The target is a sulfurtransferase from a Piscirickettsiaceae bacterium.

Target sequence: MDISEIELDEYGFMKNHLQWSKAIGQALAKKDEIELTQAHWDIILFMQAYYDQYNHQPNARLFGQAIKKSLGAEKGSSIYLYKLFPDGPLKLANKYAGLPIPPSCI

Starting nanobody, numbered sequentially along the chain: QVQLVESGGGLVQAGGSLRLSCVVSGSTVSDRSFGWYRQAPGKQRELVAAILKSGRTFYVDSVKGRFTISKDNAKKTVYLQMNSLKPEDTADYFCNLLASLGGEEPVWGQGTQVTVSS

Modelled complex:
Amino acid sequence: MDISEIELDEYGFMKNHLQWSKAIGQALAKKDEIELTQAHWDIILFMQAYYDQYNHQPNARLFGQAIKKSLGAEKGSSIYLYKLFPDGPLKLANKYAGLPIPPSCI
Amino acid sequence: QVQLVESGGGLVQAGGSLRLSCVVSGSTVSDRSFGWYRQAPGKQRELVAAILKSGRTFYVDSVKGRFTISKDNAKKTVYLQMNSLKPEDTADYFCNLLASLGGEEPVWGQGTQVTVSS
């Protein structure tokens, strides 16, 4: 997937999330050398559902808590999430979901 | 308090179809995101399909093109149409809210068993 026509902000996040597709999410992760598995997609979809519902992102603490309630305690644990998204599960899940960079990640 | 009751499971031959229903009480279905999940014996519960508040749908790769999630706001029901069933689809199926936050936590229902024989 060539993402050269997708407008990204200075942090590499999509400016217009309505242009997002699963292929675009995969291409963004590939540039970070992360191959998205179903486990990653569960978290990315969760973040899209959260943003669709509330029009803002949680902070990192609430991110894990909300995942525990929706997907189960293991998937919301810090250990599980950091294995999938090194350097920041909230940040990277939002990036690959085509959502704005969360304010707490700037 | 949101409550969810699953039904429509059963024994079916490979290649067959089933339609699962999830009746929702204590909330409207039009204003929330929902997921269908499944759990095979000895495995973790996994998301299979989702329908967002906006109406956007998502499917795991193993069911894409075979399963369809939908909702009927008047009946307060979320559906999972399951076509071209395979033995690997055998599991207990559950519905639940997606991206729910505290206060009014839904309780997982008993689920509905789907068994696909070869």
């Amino acid at each position: 997937m060539d993402i050269s026509e997708i407008e990204l902000d200075e942090y590499g996040f999509m400016k217009n999330h309505l242009q997002w597709s699963k292929a675009i999410g995969q291409a963004l992760a590939k540039k970070d050398e992360i191959e998205l598995t179903q486990a990653h997609w569960d978290i990315i979809l969760f973040m899209q559902a959260y943003y669709d519902q509330y029009n803002h992102q949680p902070n990192a603490r609430l991110f894990g808590q909300a995942i525990k309630k929706s997907l189960g305690a293991e998937k919301g644990s810090s250990i599980y999430l950091y294995k999938l998204f090194p350097d920041g599960p909230l940040k990277l899940a939002n990036k690959y979901a085509g959502l704005p960079i969360p304010p707490s990640c700037i | 308090q949101v409550q969810l009751v699953e039904s429509g499971g059963g024994l079916v031959q490979a290649g067959g179809s089933l339609r699962l229903s999830c009746v929702v009480s204590g909330s409207t279905v039009s204003d929330r995101s929902f997921g269908w999940y499944r759990q095979a014996p000895g495995k973790q519960r996994e998301l299979v399909a989702a329908i967002l508040k906006s109406g956007r749908t998502f499917y795991v790769d193993s069911v894409k093109g075979r399963f369809t999630i939908s909702k009927d706001n008047a009946k307060k029901t979320v559906y999972l149409q399951m076509n071209s069933l395979k033995p690997e689809d055998t599991a207990d199926y559950f519905c639940n809210l997606l991206a729910s936050l505290g206060g009014e936590e839904p309780v997982w229902g008993q689920g509905t068993q789907v068994t696909v024989s070869s």

All structures and binding outcomes here come from computer prediction rather than measurement.

## Step 1: F58N

How does F58N, in the binder's CDR2, compare with the starting design?

It is expected to hurt and is dropped. Like phenylalanine, asparagine touches target L45, and it adds a hydrogen bond to target Q48, but binder A50 loses L45. A small polar group probably covers that leucine less well than an aromatic ring.

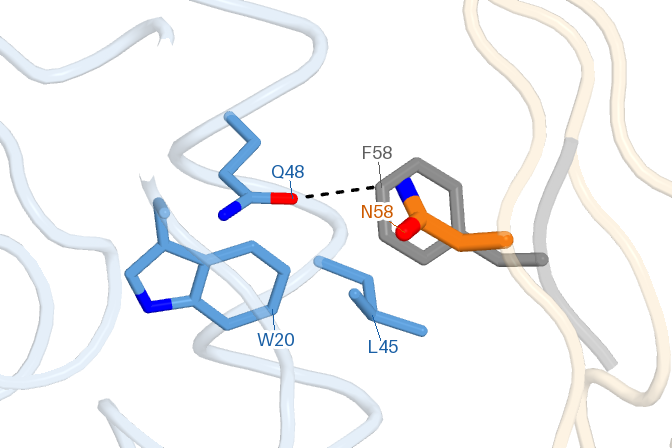
F58N near target W20, L45 and Q48, with the old side chain gray, the new one orange and target residues blue. Here and below, any dashes link polar atoms that lie close in one sampled model; only those that persist from model to model count as bonds in the text.

## Step 2: L52H

What follows from L52H, also in CDR2?

The result is a large predicted loss, so leucine stays. It lies against target Q48, A49 and D52. With histidine, the binder cannot be placed reliably, leaving no contacts to interpret. A rigid ring may fit poorly here.

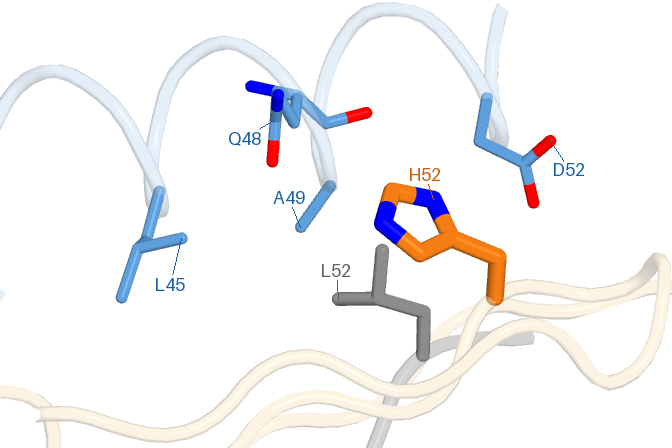
L52H near target L45, Q48, A49 and D52.

## Step 3: F58W and A99V

What if F58W is combined with A99V in CDR3?

The pair is favored by the calculation and is carried forward. Tryptophan retains target L45 and also reaches W41. Valine keeps alanine's contacts with target F46, A49 and Y50, though backbone hydrogen bonds to Y54 and S70 disappear. Both mutations plausibly bury more hydrophobic surface, but this step cannot divide the credit.

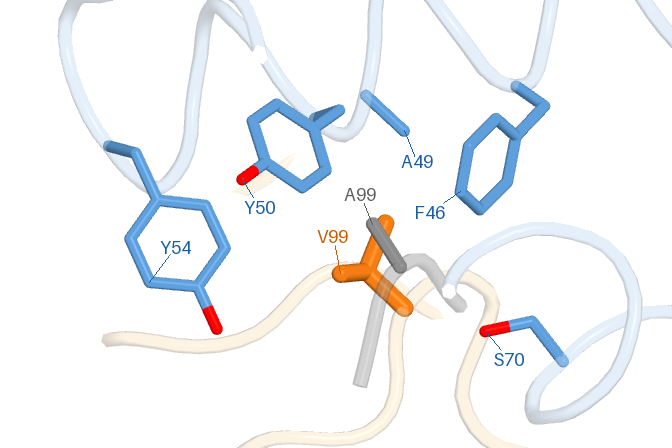
A99V among target F46, A49, Y50, Y54 and S70.

## Step 4: E105G

How does E105G in CDR3 fare?

It scores above the best design so far and is kept. The glutamate has no consistent partner, and glycine only grazes target K68 and K69, while binder D31 and L101 lose target Q53. The contacts do not explain the predicted gain; glycine may let the loop settle more comfortably.

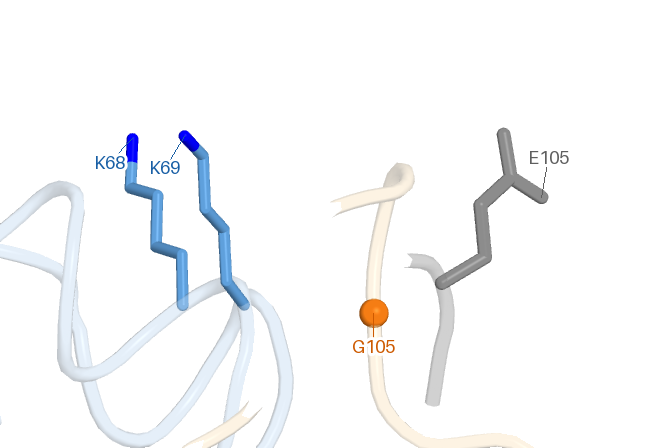
E105G near target K68 and K69, with the old binder laid onto the new pose.

## Step 5: P106A

What does the neighboring mutation P106A do?

It is predicted to be harmless, but brings no gain and is not adopted. Proline rests against target S70, L71 and G72, whereas alanine makes no lasting contact. Binder L101 picks up target Y50 and A66, which may compensate.

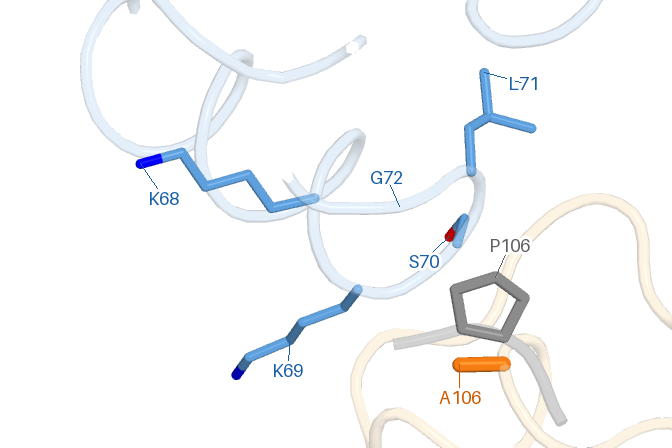
P106A near target S70, L71 and G72.

## Step 6: K53R and V99A

What happens with K53R in CDR2 alongside V99A?

Together they score far below the best design so far and are discarded. Arginine keeps lysine's backbone hydrogen bond to target D52, adds another bond to that residue's backbone, and leans on D52 and Q53. Alanine still touches target F46, A49 and Y50 and regains a backbone bond to S70. Its smaller bulk could outweigh these additions, but either mutation may be responsible.

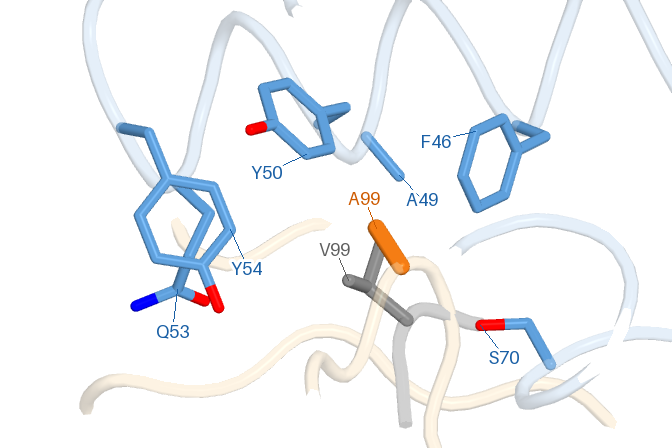
V99A among target F46, A49, Y50, Y54 and S70.

## Step 7: A50Y

What is the effect of A50Y in CDR2?

The prediction is essentially unchanged, so alanine remains. Tyrosine trades contact with target L45 for a hydrogen bond to Q48. Meanwhile, binder L52 loses target Q48, and binder W58 loses target K22 and W41. The new bond may simply offset disturbed packing nearby.

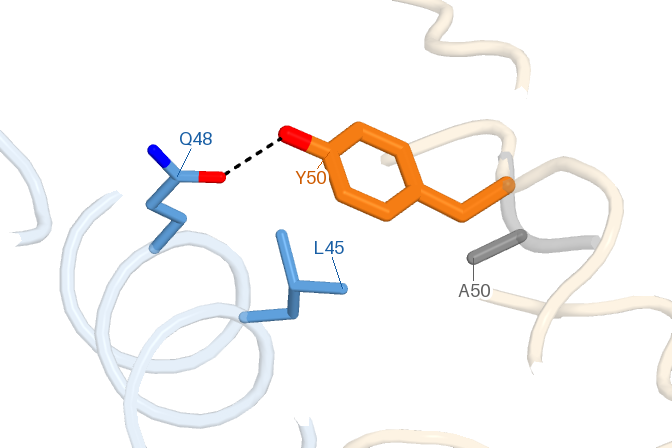
A50Y near target L45 and Q48.

## Step 8: L52W and L98I

How does L52W do when paired with L98I in CDR3?

The calculation disfavors the pair, and neither is kept. Tryptophan meets target L45, Q48 and D52, where leucine meets Q48 and A49. Isoleucine retains target A49 but gives up L45, and binder W58 loses target K22 and W41. The large ring may crowd its neighbors, though its effect is not isolated.

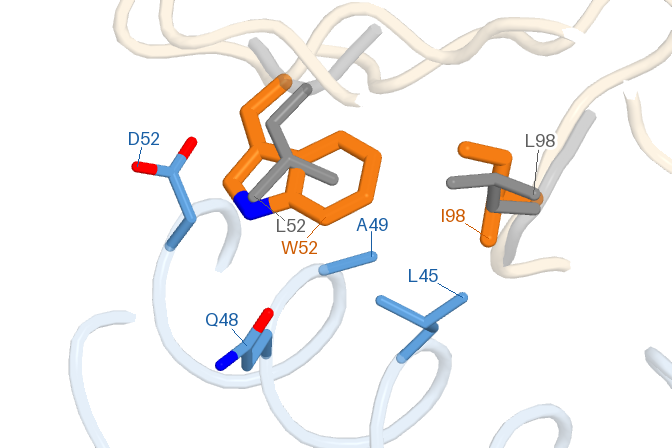
L52W and L98I near target L45, Q48, A49 and D52.

## Step 9: E104Y

What about E104Y in CDR3?

It scores level with the best design so far and is left out. Both side chains merely brush target K68, which probably explains why exchanging a charge for a ring matters so little.

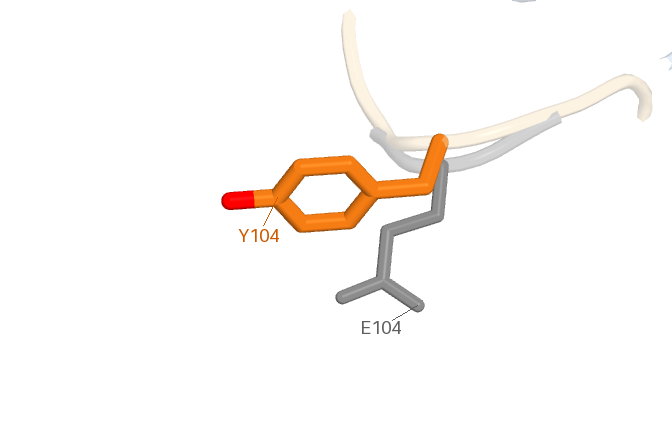
E104Y, with no target residue close enough to draw.

## Step 10: V99A

What does V99A do by itself?

It is predicted to be harmful, so valine stays. Alanine touches the same target F46, A49 and Y50 and restores backbone hydrogen bonds to Y54 and S70. However, binder S100 loses its bond to target S70, and binder W58 loses target K22 and W41. Valine's extra methyl groups probably fill this hydrophobic patch better.

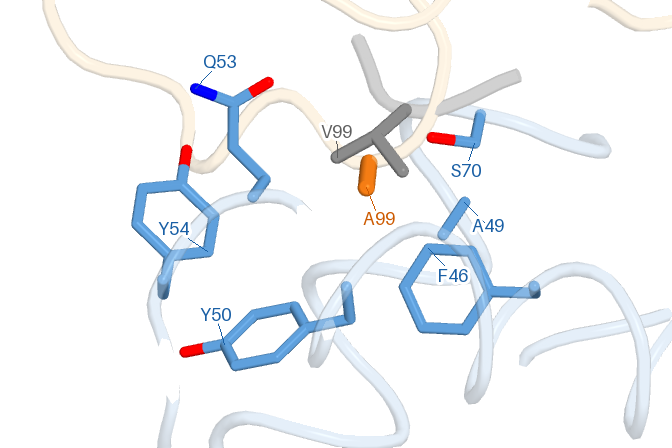
V99A beside target F46, A49, Y50, Y54 and S70.

## Step 11: S33W

How does S33W in CDR1 turn out?

It is strongly disfavored by the calculation and is dropped. Serine only skims target A49, D52 and Q53; tryptophan presses against D52 and Q53 and hydrogen-bonds to D52. Yet binder L52, W58 and L98 lose target Q48, K22 and L45, respectively. The ring seems to wedge other contacts apart.

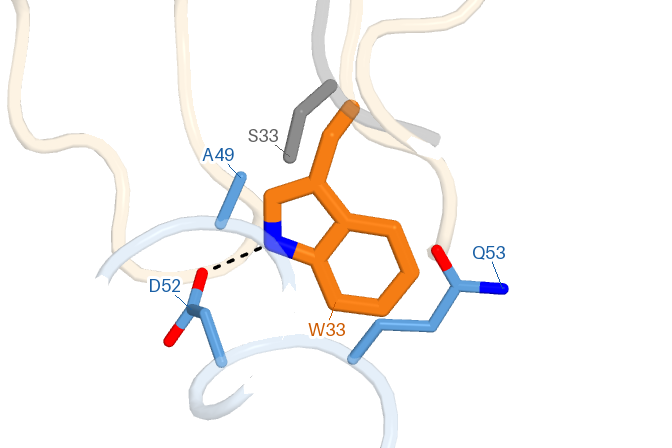
S33W near target A49, D52 and Q53.

## Step 12: R32N

What comes of R32N, one position earlier?

This is a predicted gain, and it joins the best design so far. Arginine and asparagine both have only marginal contact with target Q53. Elsewhere, binder K53 gains target Q53 and binder L101 gains target A66, while binder L98 loses target L45. Any benefit is probably indirect, perhaps from a small shift in pose.

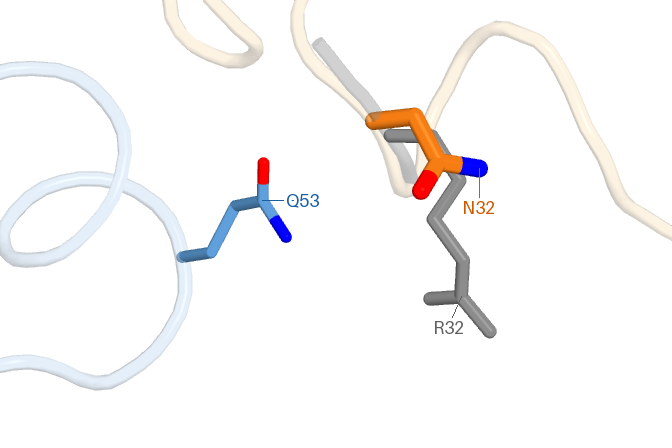
R32N near target Q53.

## Step 13: L52T

What does threonine do at binder position 52?

L52T is predicted to be neutral and is not retained. Threonine keeps target D52 but loses leucine's contacts with Q48 and A49, and binder Y59 loses its backbone bond to target K22. Given the histidine and tryptophan results, avoiding a bulky ring may matter more here than maximizing contact.

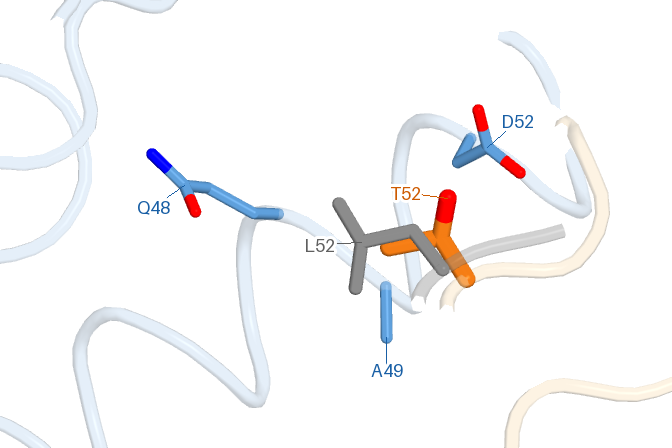
L52T near target Q48, A49 and D52.

## Step 14: S100T and G105M

How do S100T and G105M, both in CDR3, fare together?

They are expected to hurt and are set aside. Threonine preserves serine's backbone hydrogen bond to target S70. Methionine lies against S70, where glycine only skirts K68 and K69, and binder P106 loses target S70 and L71. Added bulk may distort the loop, but neither mutation can be singled out.

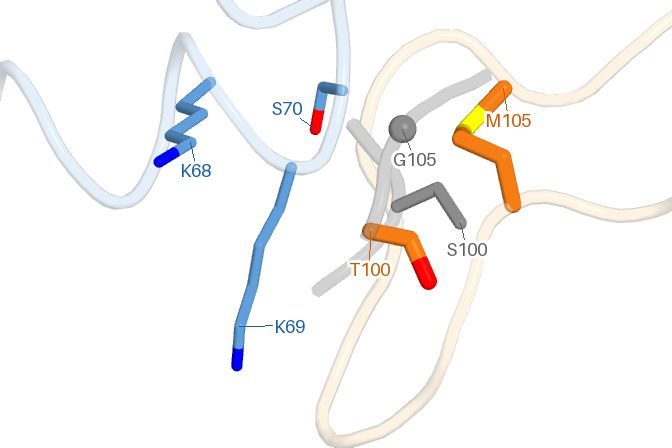
S100T and G105M near target K68, K69 and S70.

## Step 15: S54G and L101F

What results from S54G in CDR2 with L101F in CDR3?

The combination gives a predicted loss and is not kept. Glycine retains the backbone hydrogen bond to target D52 but lacks the hydroxyl for serine's second bond. Phenylalanine keeps leucine's contact with target Y54 but misses A66. Either loss could account for the outcome.

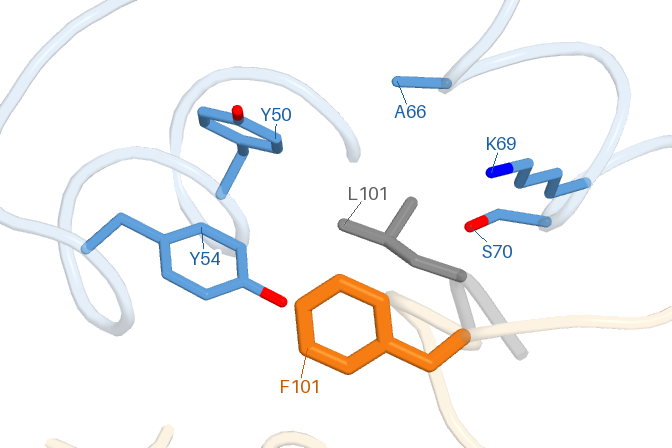
L101F near target Y50, Y54 and A66.

## Step 16: Y59H

How does Y59H in CDR2 compare?

The calculation has no real preference, so tyrosine stays. Both residues bond to target K22 through their backbone, which likely makes the side chain unimportant.

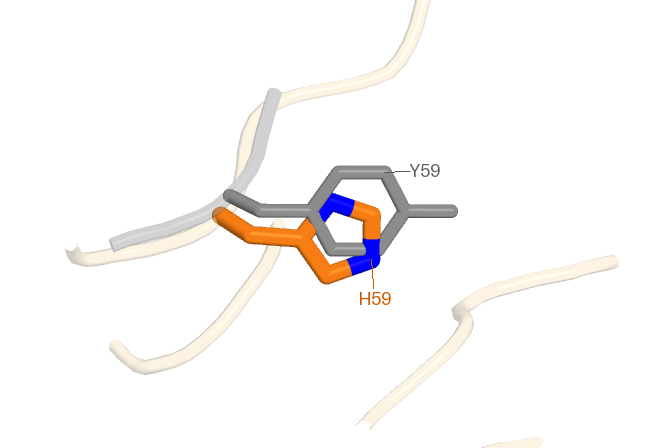
Y59H, with no target residue near enough to be shown.

## Step 17: V99A

What does V99A do now that the binder carries N32?

It scores far below the best design so far, and valine is retained. Alanine keeps target F46 and A49 but loses Y50, with no backbone bonds in return. Binder L101 shifts from target A66 to Y50, and binder K53 loses target Q53. Again, alanine appears too small for this patch.

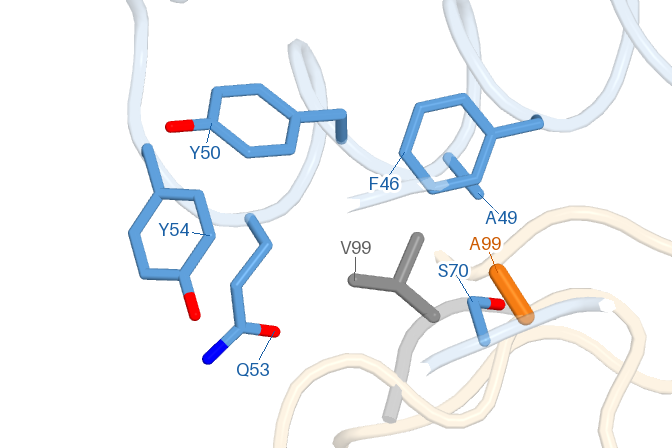
V99A near target F46, A49 and Y50.

## What the predictions favor

The best design overall carries R32N, F58W, A99V and E105G. It scores far above the start, with a confidently predicted interface.

Final sequence: QVQLVESGGGLVQAGGSLRLSCVVSGSTVSDNSFGWYRQAPGKQRELVAAILKSGRTWYVDSVKGRFTISKDNAKKTVYLQMNSLKPEDTADYFCNLLVSLGGEGPVWGQGTQVTVSS

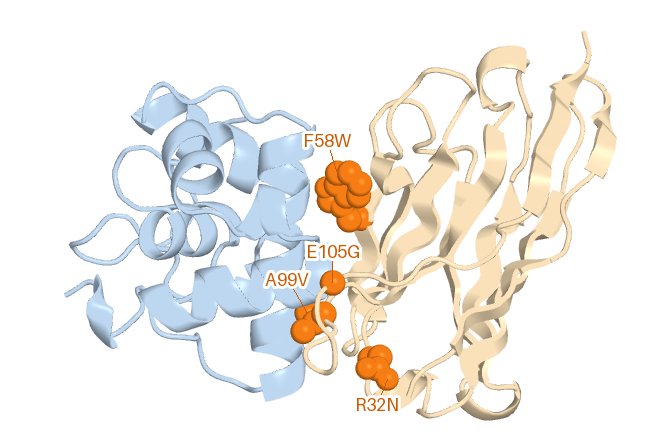
The final complex, with the target pale blue, the binder pale orange and side chains that differ from the start as orange spheres.

The predictions favor hydrophobic cover for the target's helical face. Binder position 99 has the clearest preference: valine over alanine against target F46, A49 and Y50. Position 58 suits an aromatic side chain over target L45, with tryptophan also reaching W41 and K22, although F58W is never tested alone. Binder L98 and L101 extend this cover to target A49, Y54 and A66.

Polar contacts surround that core. Binder K53 and S54 hydrogen-bond to target D52, binder S100 bonds to target S70 through the backbone, and binder D61 forms a salt bridge with target K22. At the margins, the calculation favors asparagine at binder position 32 and glycine at 105, and tolerates the substitutions tried at 50, 59, 104 and 106.

The predictions argue against bulky rings at binder positions 33 and 52, where serine at the first and leucine or threonine at the second fit better. They also disfavor giving up hydrophobic bulk at 58 or 99, even when new hydrogen bonds appear in exchange.